The target is a DUF86 domain-containing protein from Paraburkholderia.

Target sequence: MRKKDLRTVDYVEHMLEAIRRIFEYTATLSWAQFEATSIVIDAVVRNFEVIGEAARNVMLEDPEFVAAHPEIPWQTVYGTRNRISHGYYAINTEVIWQTIQHDLHELQSALLQLKP

Starting minibinder sequence: MSLPEQIVELASKLSLEEKKELKKEYKEASGGNPESSMRLGFGLRFMDDEEDQKNFAEELRQMSEEELERIIEIIKRI

Co-folded model of the target and the binder:
């Protein structure tokens, strides 16, 4: 096991924990409730930033791991970080909700299959 | 223009609802393959600026020509 494998495991765990928190915060909400609850939106946004930053760190520090795991869309997962901070607020809220409902579980399942 | 770049161009004109339909149709066509559907889903949702579009194109380059042609077929249908 390479020394950078330990750092990569940490980044993947950060992604998994952030995903878990997003699901925890939104599990009982409808779209209307999510849309109306800015403190939950802010918490969700923060965790998407964690996911994107962790993906970026894996891409920078462990490109061999990235190449070995094409099932993870590293580039577009990283992109979540950039979109959220730019004030594209109204569309970002619905995009964020749709990602939680339709895409985030697939990412979680894929990340859980990664083994150091 | 490569197939990934064509897809980014075409997808940039889709509404959020049309992007959702594209992912759904592609997932059904791919037999429910989560790798293919997840790659498409994340790319379609986060493509508002040039950097996002470049990231999406890079992800699409990892797909086969057959897969990319199928995405284009679906876009033209919806």
């Amino acid at each position: 096991m390479r020394k950078k494998d330990l750092r990569t495991v940490d980044y993947v765990e950060h992604m998994l924990e952030a995903i878990r928190r997003i699901f925890e915060y939104t599990a009982t909400l409808s779209w209307a409730q999510f849309e109306a609850t800015s403190i939950v939106i802010d918490a969700v946004v923060r965790n998407f930033e964690v996911i994107g930053e962790a993906a970026r760190n894996v891409m920078l520090e462990d490109p061999e791991f990235v190449a070995a795991h094409p099932e993870i869309p590293w580039q577009t997962v990283y992109g979540t970080r950039n979109r959220i901070s730019h004030g594209y607020y109204a569309i970002n809220t619905e995009v964020i909700w749709q990602t939680i409902q339709h895409d985030l579980h697939e990412l979680q399942s894929a990340l859980l299959q990664l083994k150091p | 223009m490569s197939l990934p770049e064509q897809i980014v161009e075409l997808a940039s004109k889709l509404s959020l609802e049309e992007k959702k339909e594209l992912k759904k149709e592609y997932k059904e066509a791919s037999g429910g393959n989560p790798e293919s559907s997840m790659r498409l889903g994340f790319g379609l949702r986060f493509m508002d600026d040039e950097e996002d579009q470049k990231n999406f194109a890079e992800e699409l380059r990892q797909m086969s020509e057959e897969e990319l042609e199928r995405i284009i077929e679906i876009i033209k249908r919806i």

All structures and binding outcomes described here are computed predictions, not measurements.

Round 1 makes the replacement Glu35Val in the binder's third helix, where the glutamate rests against target Glu71. With valine in place, the binder is predicted to roughly match the starting design, which remains the current lead. Valine touches the same residue, so removing a negative charge here seems to matter little by itself.

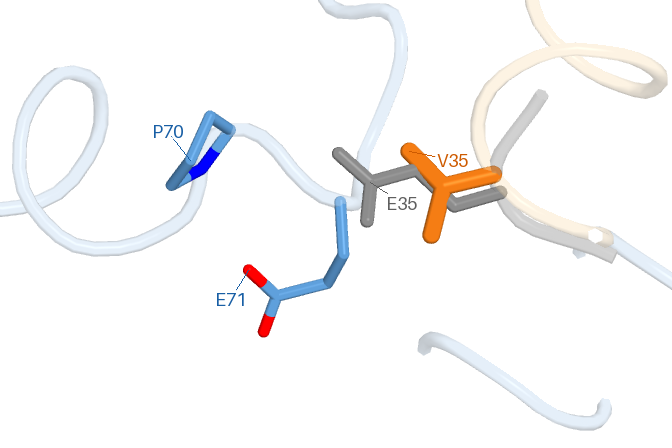
Glu35Val near target Pro70 and Glu71, with the old side chain gray, the new one orange and target residues blue. Dashes in these pictures mark polar contacts in a single prediction; a bond that most other predictions lack is treated as absent in the text.

Round 2 tries Ser37Tyr/Met38Trp. Binder Ser37 hydrogen-bonds to target Glu106, while Met38 lies against target Pro73, Glu106 and Leu107. The pair appears detrimental to predicted binding and is dropped. The binder can no longer be placed reliably on the target. Two large rings may crowd this spot, though neither is tested alone.

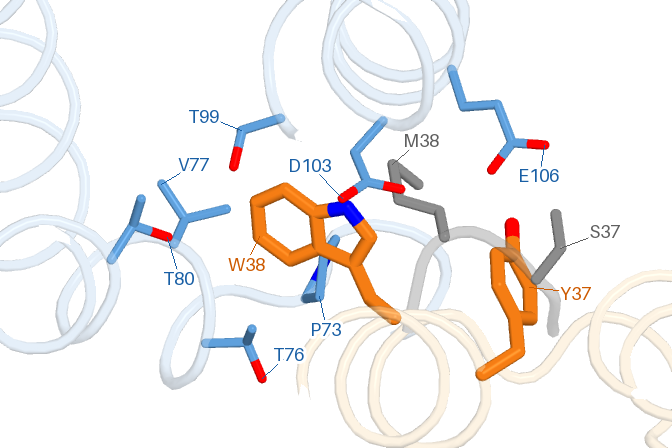
Ser37Tyr/Met38Trp with target residues including Pro73, Asp103 and Glu106.

Round 3 tests Arg45Leu, also in the third helix. The arginine touches target Gln98 and forms a salt bridge with target Asp103. This replacement strengthens modelled binding and becomes the current lead. Leucine lies across target Val95, Gln98 and Thr99, and binder Lys20 now reaches Gln98 too. Nonpolar coverage of this patch probably outweighs the costs: the arginine's salt bridge disappears, as do those from binder Lys23 and Lys27 to target Glu106.

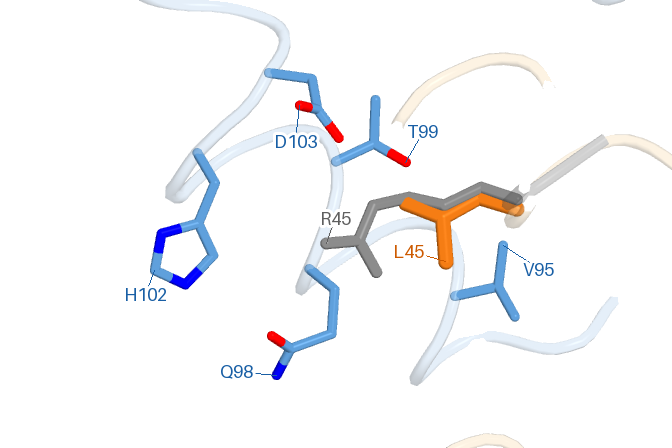
Arg45Leu beside target Val95, Gln98, Thr99, His102 and Asp103.

Round 4 combines Glu35Val/Leu45Lys/Glu51Gln. In the current lead, Glu35 touches target Glu71, Leu45 covers the target's Val95 patch, and Glu51, in the fourth helix, hydrogen-bonds to target Tyr78. Against the target, this form is predicted to perform better than the current lead, and all three replacements are kept.

Lys45 retains leucine's contacts and restores the salt bridge to target Asp103, plausibly because lysine offers a hydrocarbon stem with a charged tip. Val35 adds contact with target Pro73, Gln51 has no lasting partner, and binder Lys23 and Lys27 regain target Glu106. The gain cannot be assigned to any one replacement.

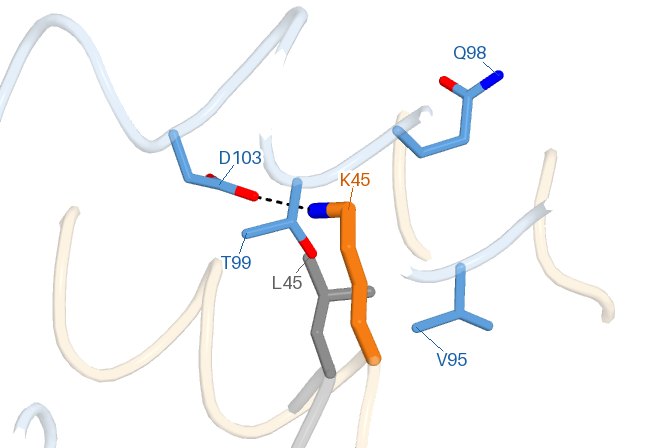
Leu45Lys with target Val95, Gln98, Thr99 and Asp103.

Round 5 introduces Ile7Val/Asn33Lys, in the binder's first helix and a loop, respectively. Neither old residue keeps contact with the target. The variant's computed affinity improves over the current lead, so both replacements are carried forward. The new side chains also stay off the target, and the contacts do not explain the gain.

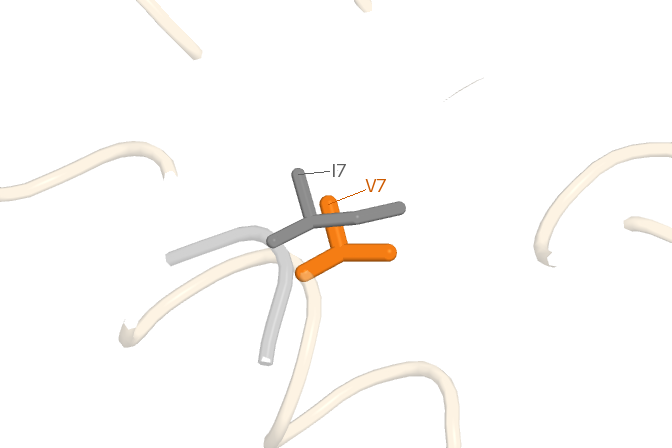
Ile7Val, with no target residue near enough to be drawn.

Round 6 tests Lys45Gln. The lysine lies along target Val95, Gln98 and Thr99 and pairs with target Asp103. With glutamine in place, the binder is expected to fall far short of the current lead. Of those partners, only Val95 remains, and binder Lys20 and Lys23 lose their links to target Gln98 and Glu106, respectively. Polar but uncharged, glutamine likely supplies neither the nonpolar coverage shared by leucine and lysine nor a partner for Asp103.

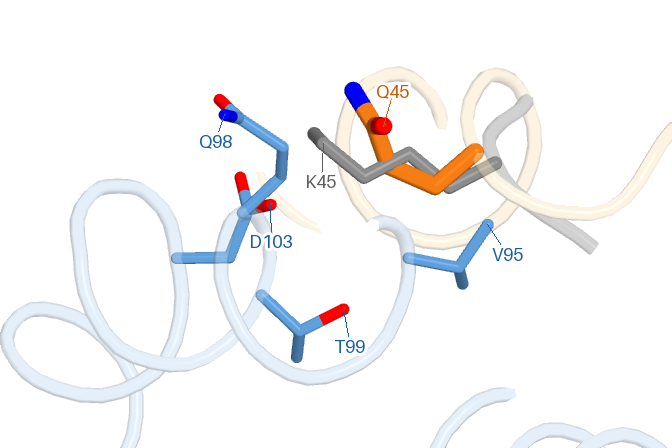
Lys45Gln facing target Val95, Gln98, Thr99 and Asp103.

Round 7 makes Glu65Asp in the binder's fifth helix, at a position without a regular target partner. The replacement appears inconsequential for predicted binding and is not kept. Aspartate also makes no lasting contact, and shortening a side chain outside the interface while preserving its charge probably changes little.

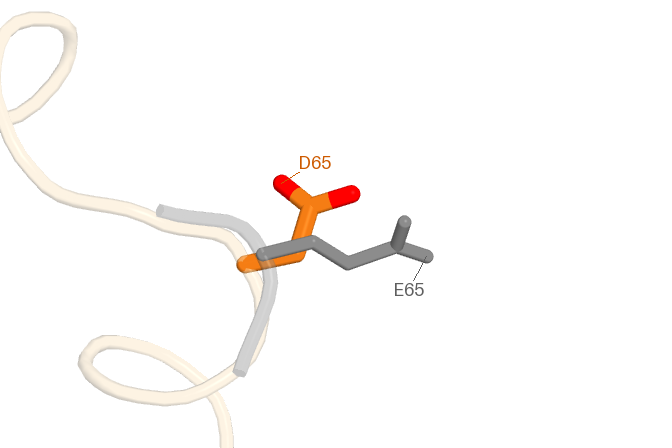
Glu65Asp, with no target residue within drawing distance.

Round 8 tries Phe42Asn/Lys45Leu/Phe46Ile. Binder Phe42 sits among target Thr76, Thr80, Thr99, Asp103, Leu104 and Leu107, and Lys45 spans the target's Val95 patch and Asp103. Phe46, in the following loop, meets target Thr80, Arg83, Ile84 and Val95. The combination greatly weakens modelled binding and is discarded. No dependable arrangement of the complex emerges. Removing both rings may empty the center of the interface, although the three effects cannot be separated.

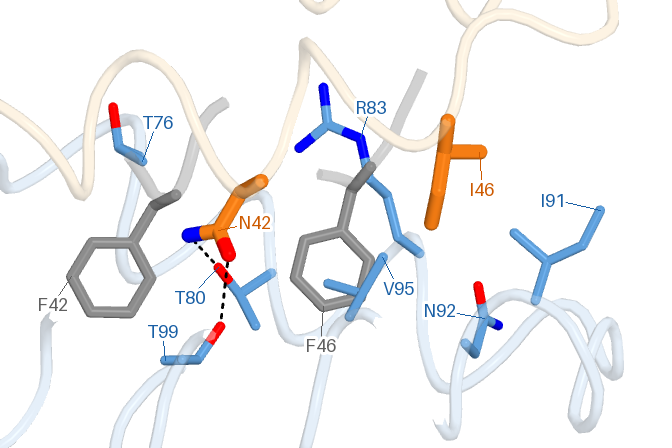
Phe42Asn/Phe46Ile with target residues including Thr76, Thr80, Arg83 and Val95.

Round 9 introduces Leu16Arg/Asp49Tyr/Asp52Glu. Leu16, in the binder's second helix, touches target Glu94, loop residue Asp49 hydrogen-bonds to target His86, and Asp52 leans on target Arg83. This form is predicted to perform far worse than the current lead.

Arg16 and Glu52 do form salt bridges with target Glu94 and Arg83. However, Tyr49 trades the His86 bond for contact with target Tyr89, and binder Phe42 loses target Leu104 and Leu107. The combination may shift the binder, sacrificing central packing for charge pairs at the edge.

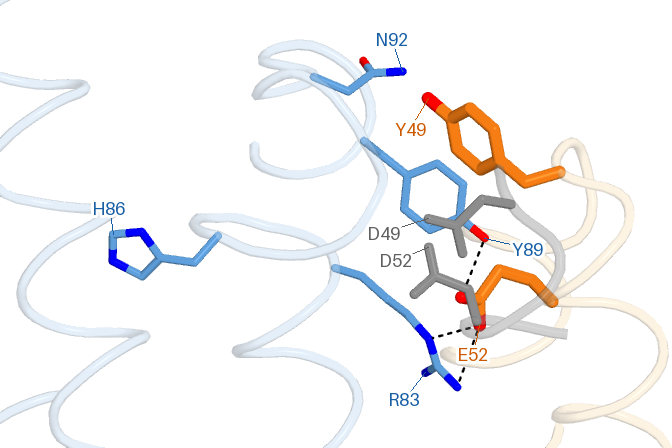
Asp49Tyr/Asp52Glu near target Arg83, His86, Tyr89 and Asn92.

Round 10 combines Lys23Leu/Phe46Leu/Glu59Tyr. Binder Lys23 pairs with target Asp103 and Glu106 and hydrogen-bonds to the backbone of target His102. Phe46 occupies the target patch around Ile84, while Glu59 touches target Gln75 and hydrogen-bonds to target Thr76. Computed affinity declines sharply relative to the current lead. The binder's placement is too uncertain to read new contacts, so lost charges and altered packing are only possible causes.

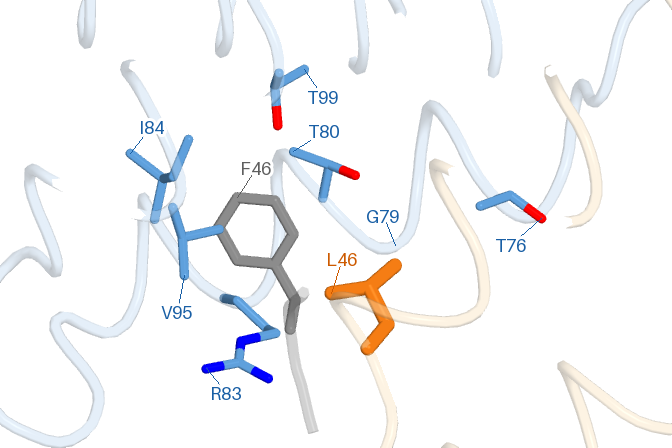
Phe46Leu with target residues including Thr80, Arg83, Ile84 and Val95.

Round 11 tests Lys23Leu alone, at the second-helix position that engages target His102, Asp103 and Glu106. With this replacement in place, the binder is predicted to underperform the current lead by a wide margin. Leucine finds no stable partner, and binder Lys20, Val35 and Phe42 also lose some contact, despite a new salt bridge from binder Asp48 to target Arg83. The target's acidic patch probably needs a positive charge opposite it.

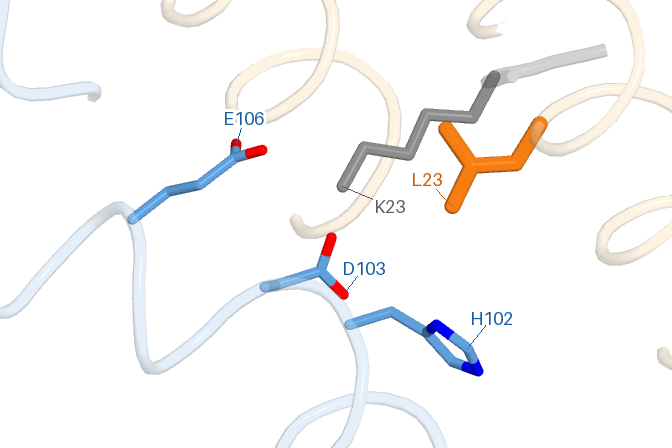
Lys23Leu opposite target His102, Asp103 and Glu106.

Round 12 makes Met38Tyr, where the methionine nestles among target Pro73, Glu106 and Leu107. The replacement appears highly detrimental to predicted binding. As with the tryptophan-containing pair in round 2, no trustworthy bound position is found. This suggests that the site accepts a flexible chain more readily than a rigid ring.

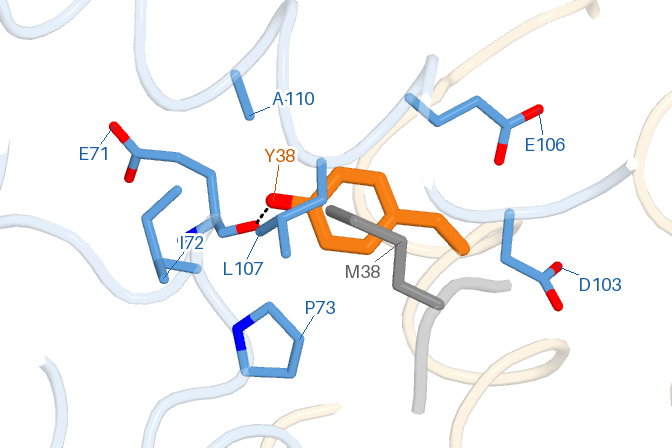
Met38Tyr with target residues including Pro73, Glu106, Leu107 and Ala110.

Round 13 tests Phe42Ile. The ring reaches from Thr76 and Thr80 on one target helix to Thr99, Asp103, Leu104 and Leu107 on another. This replacement weakens modelled binding, so phenylalanine stays. Isoleucine retains only Thr76 and Asp103. Hydrophobic character alone seems insufficient when the side chain is too short to fill the space.

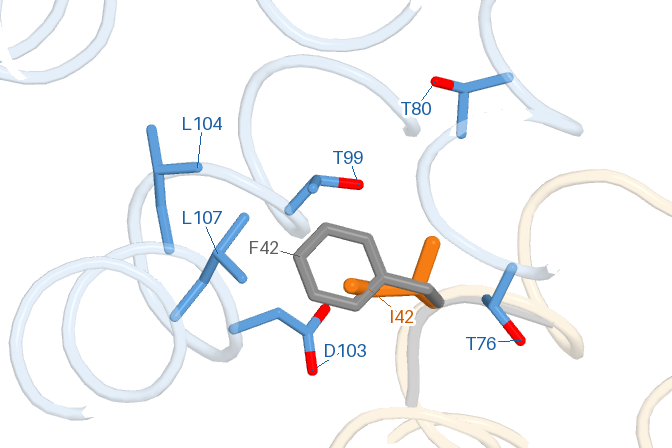
Phe42Ile among target Thr76, Thr80, Thr99, Asp103, Leu104 and Leu107.

Round 14 introduces Asn55Gln in the binder's fourth helix, where asparagine only grazes target Arg83. The glutamine form is predicted to perform better than the current lead and takes its place. Gln55 reaches target Gly79, while binder Glu59 loses its hydrogen bond to target Thr76. The benefit need not come from the new contact, since glutamine also generally suits a helix better than asparagine does.

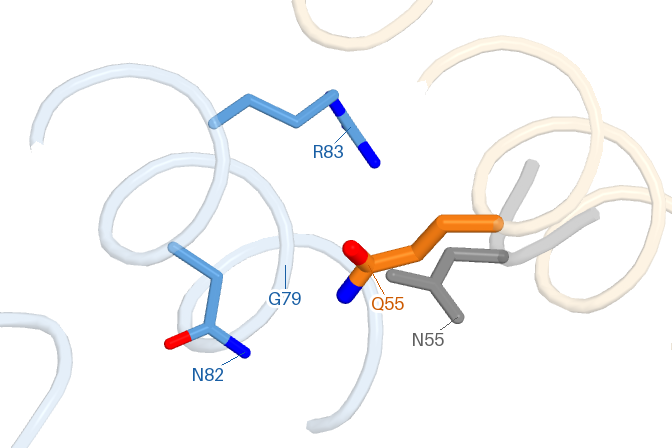
Asn55Gln near target Gly79, Asn82 and Arg83.

Round 15 follows with Gln55Ala, trimming the side chain that meets target Gly79. Computed affinity is about level with the current lead, which keeps Gln55. Alanine merely brushes target Arg83, and binder Asp49 loses its bond to target His86. The Gly79 contact therefore looks dispensable. Both alanine and glutamine favor helices, so the previous gain may have come from removing asparagine.

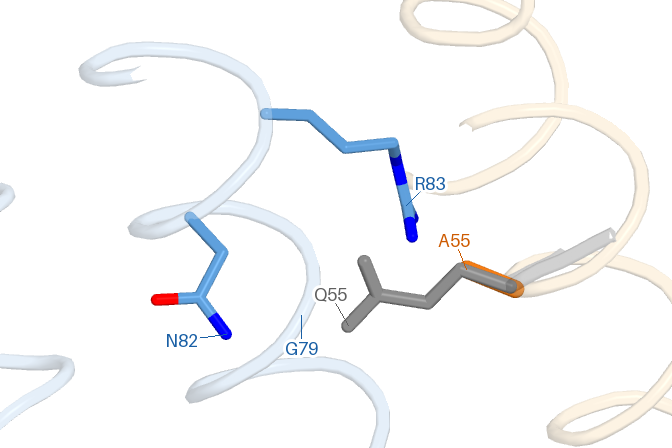
Gln55Ala beside target Gly79, Asn82 and Arg83.

Round 16 makes Lys23Gly, where the lysine forms salt bridges with target Asp103 and Glu106. With glycine in place, the binder is expected to bind less well than the current lead. Gly23 makes no lasting contact, and binder Lys20 and Phe42 lose target Gln98 and Leu104, respectively. Since leucine and glycine differ greatly in size yet both fare worse, the missing charged side chain is the likely common cause.

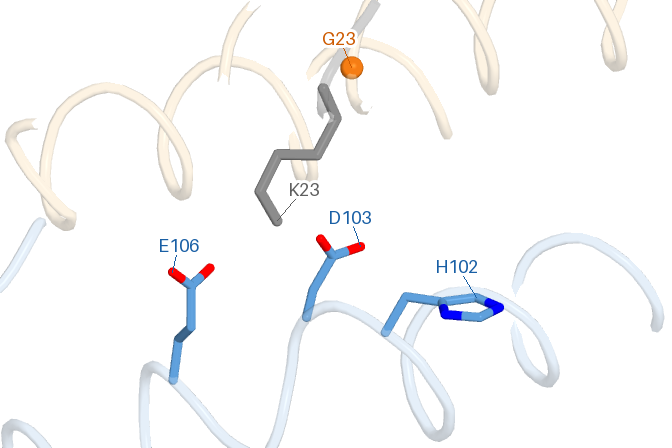
Lys23Gly across from target His102, Asp103 and Glu106.

Round 17 tries Val35Ser/Lys45Leu/Phe46Leu. Binder Val35 touches target Glu71 and Pro73, Lys45 covers the target's Val95 patch and pairs with Asp103, and Phe46 contacts target Thr80, Arg83, Ile84 and Val95. The combination appears strongly detrimental to predicted binding and is dropped.

Ser35 loses Pro73, Leu45 gives up target Gln98 and Asp103 while gaining a backbone hydrogen bond to Arg83, and Leu46 touches only Arg83. Leucine at 45 helped when it replaced arginine, which casts some suspicion on the loss of Phe46, but that replacement is never tested alone.

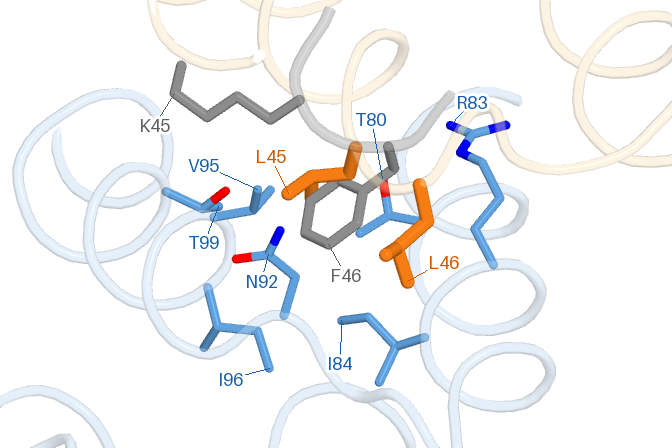
Lys45Leu/Phe46Leu with target residues including Thr80, Arg83, Ile84, Val95 and Thr99.

The best design overall is the lead from round 14, carrying Ile7Val/Asn33Lys/Glu35Val/Arg45Lys/Glu51Gln/Asn55Gln. It is predicted to bind far better than the starting design, and its interface is modelled with confidence.

Final sequence: MSLPEQVVELASKLSLEEKKELKKEYKEASGGKPVSSMRLGFGLKFMDDEQDQKQFAEELRQMSEEELERIIEIIKRI

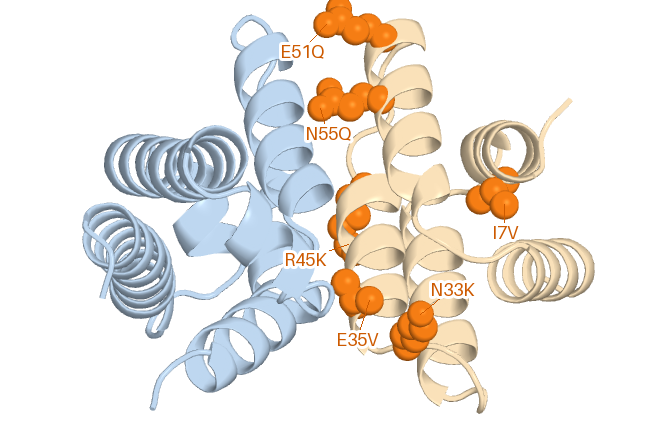
The final complex, with the target pale blue, the binder pale orange and side chains that differ from the start shown as orange spheres.

Against this target, the predictions favor a well-filled nonpolar center bordered by positive charge. Binder position 42 prefers phenylalanine, which spans the target surface from Thr76 to Leu107, and position 38 prefers flexible methionine against target Pro73 and Leu107. Phe46 is worth keeping against target Ile84 and Val95, although the evidence comes only from combined replacements. Position 23 favors lysine opposite target Asp103 and Glu106, with binder Lys27 also pairing with Glu106. Position 45 favors a hydrocarbon stretch across target Val95, Gln98 and Thr99, which lysine supplies while also reaching Asp103.

The binder's periphery allows more freedom: glutamine and alanine do about equally well at 55, and valine at 35 is neutral by itself. The predictions argue against aromatic rings at 38, a smaller side chain at 42, glutamine at 45, asparagine at 55 and loss of the charge at 23. They also caution against adding salt bridges at the edge when the packing around binder Phe42 suffers in exchange.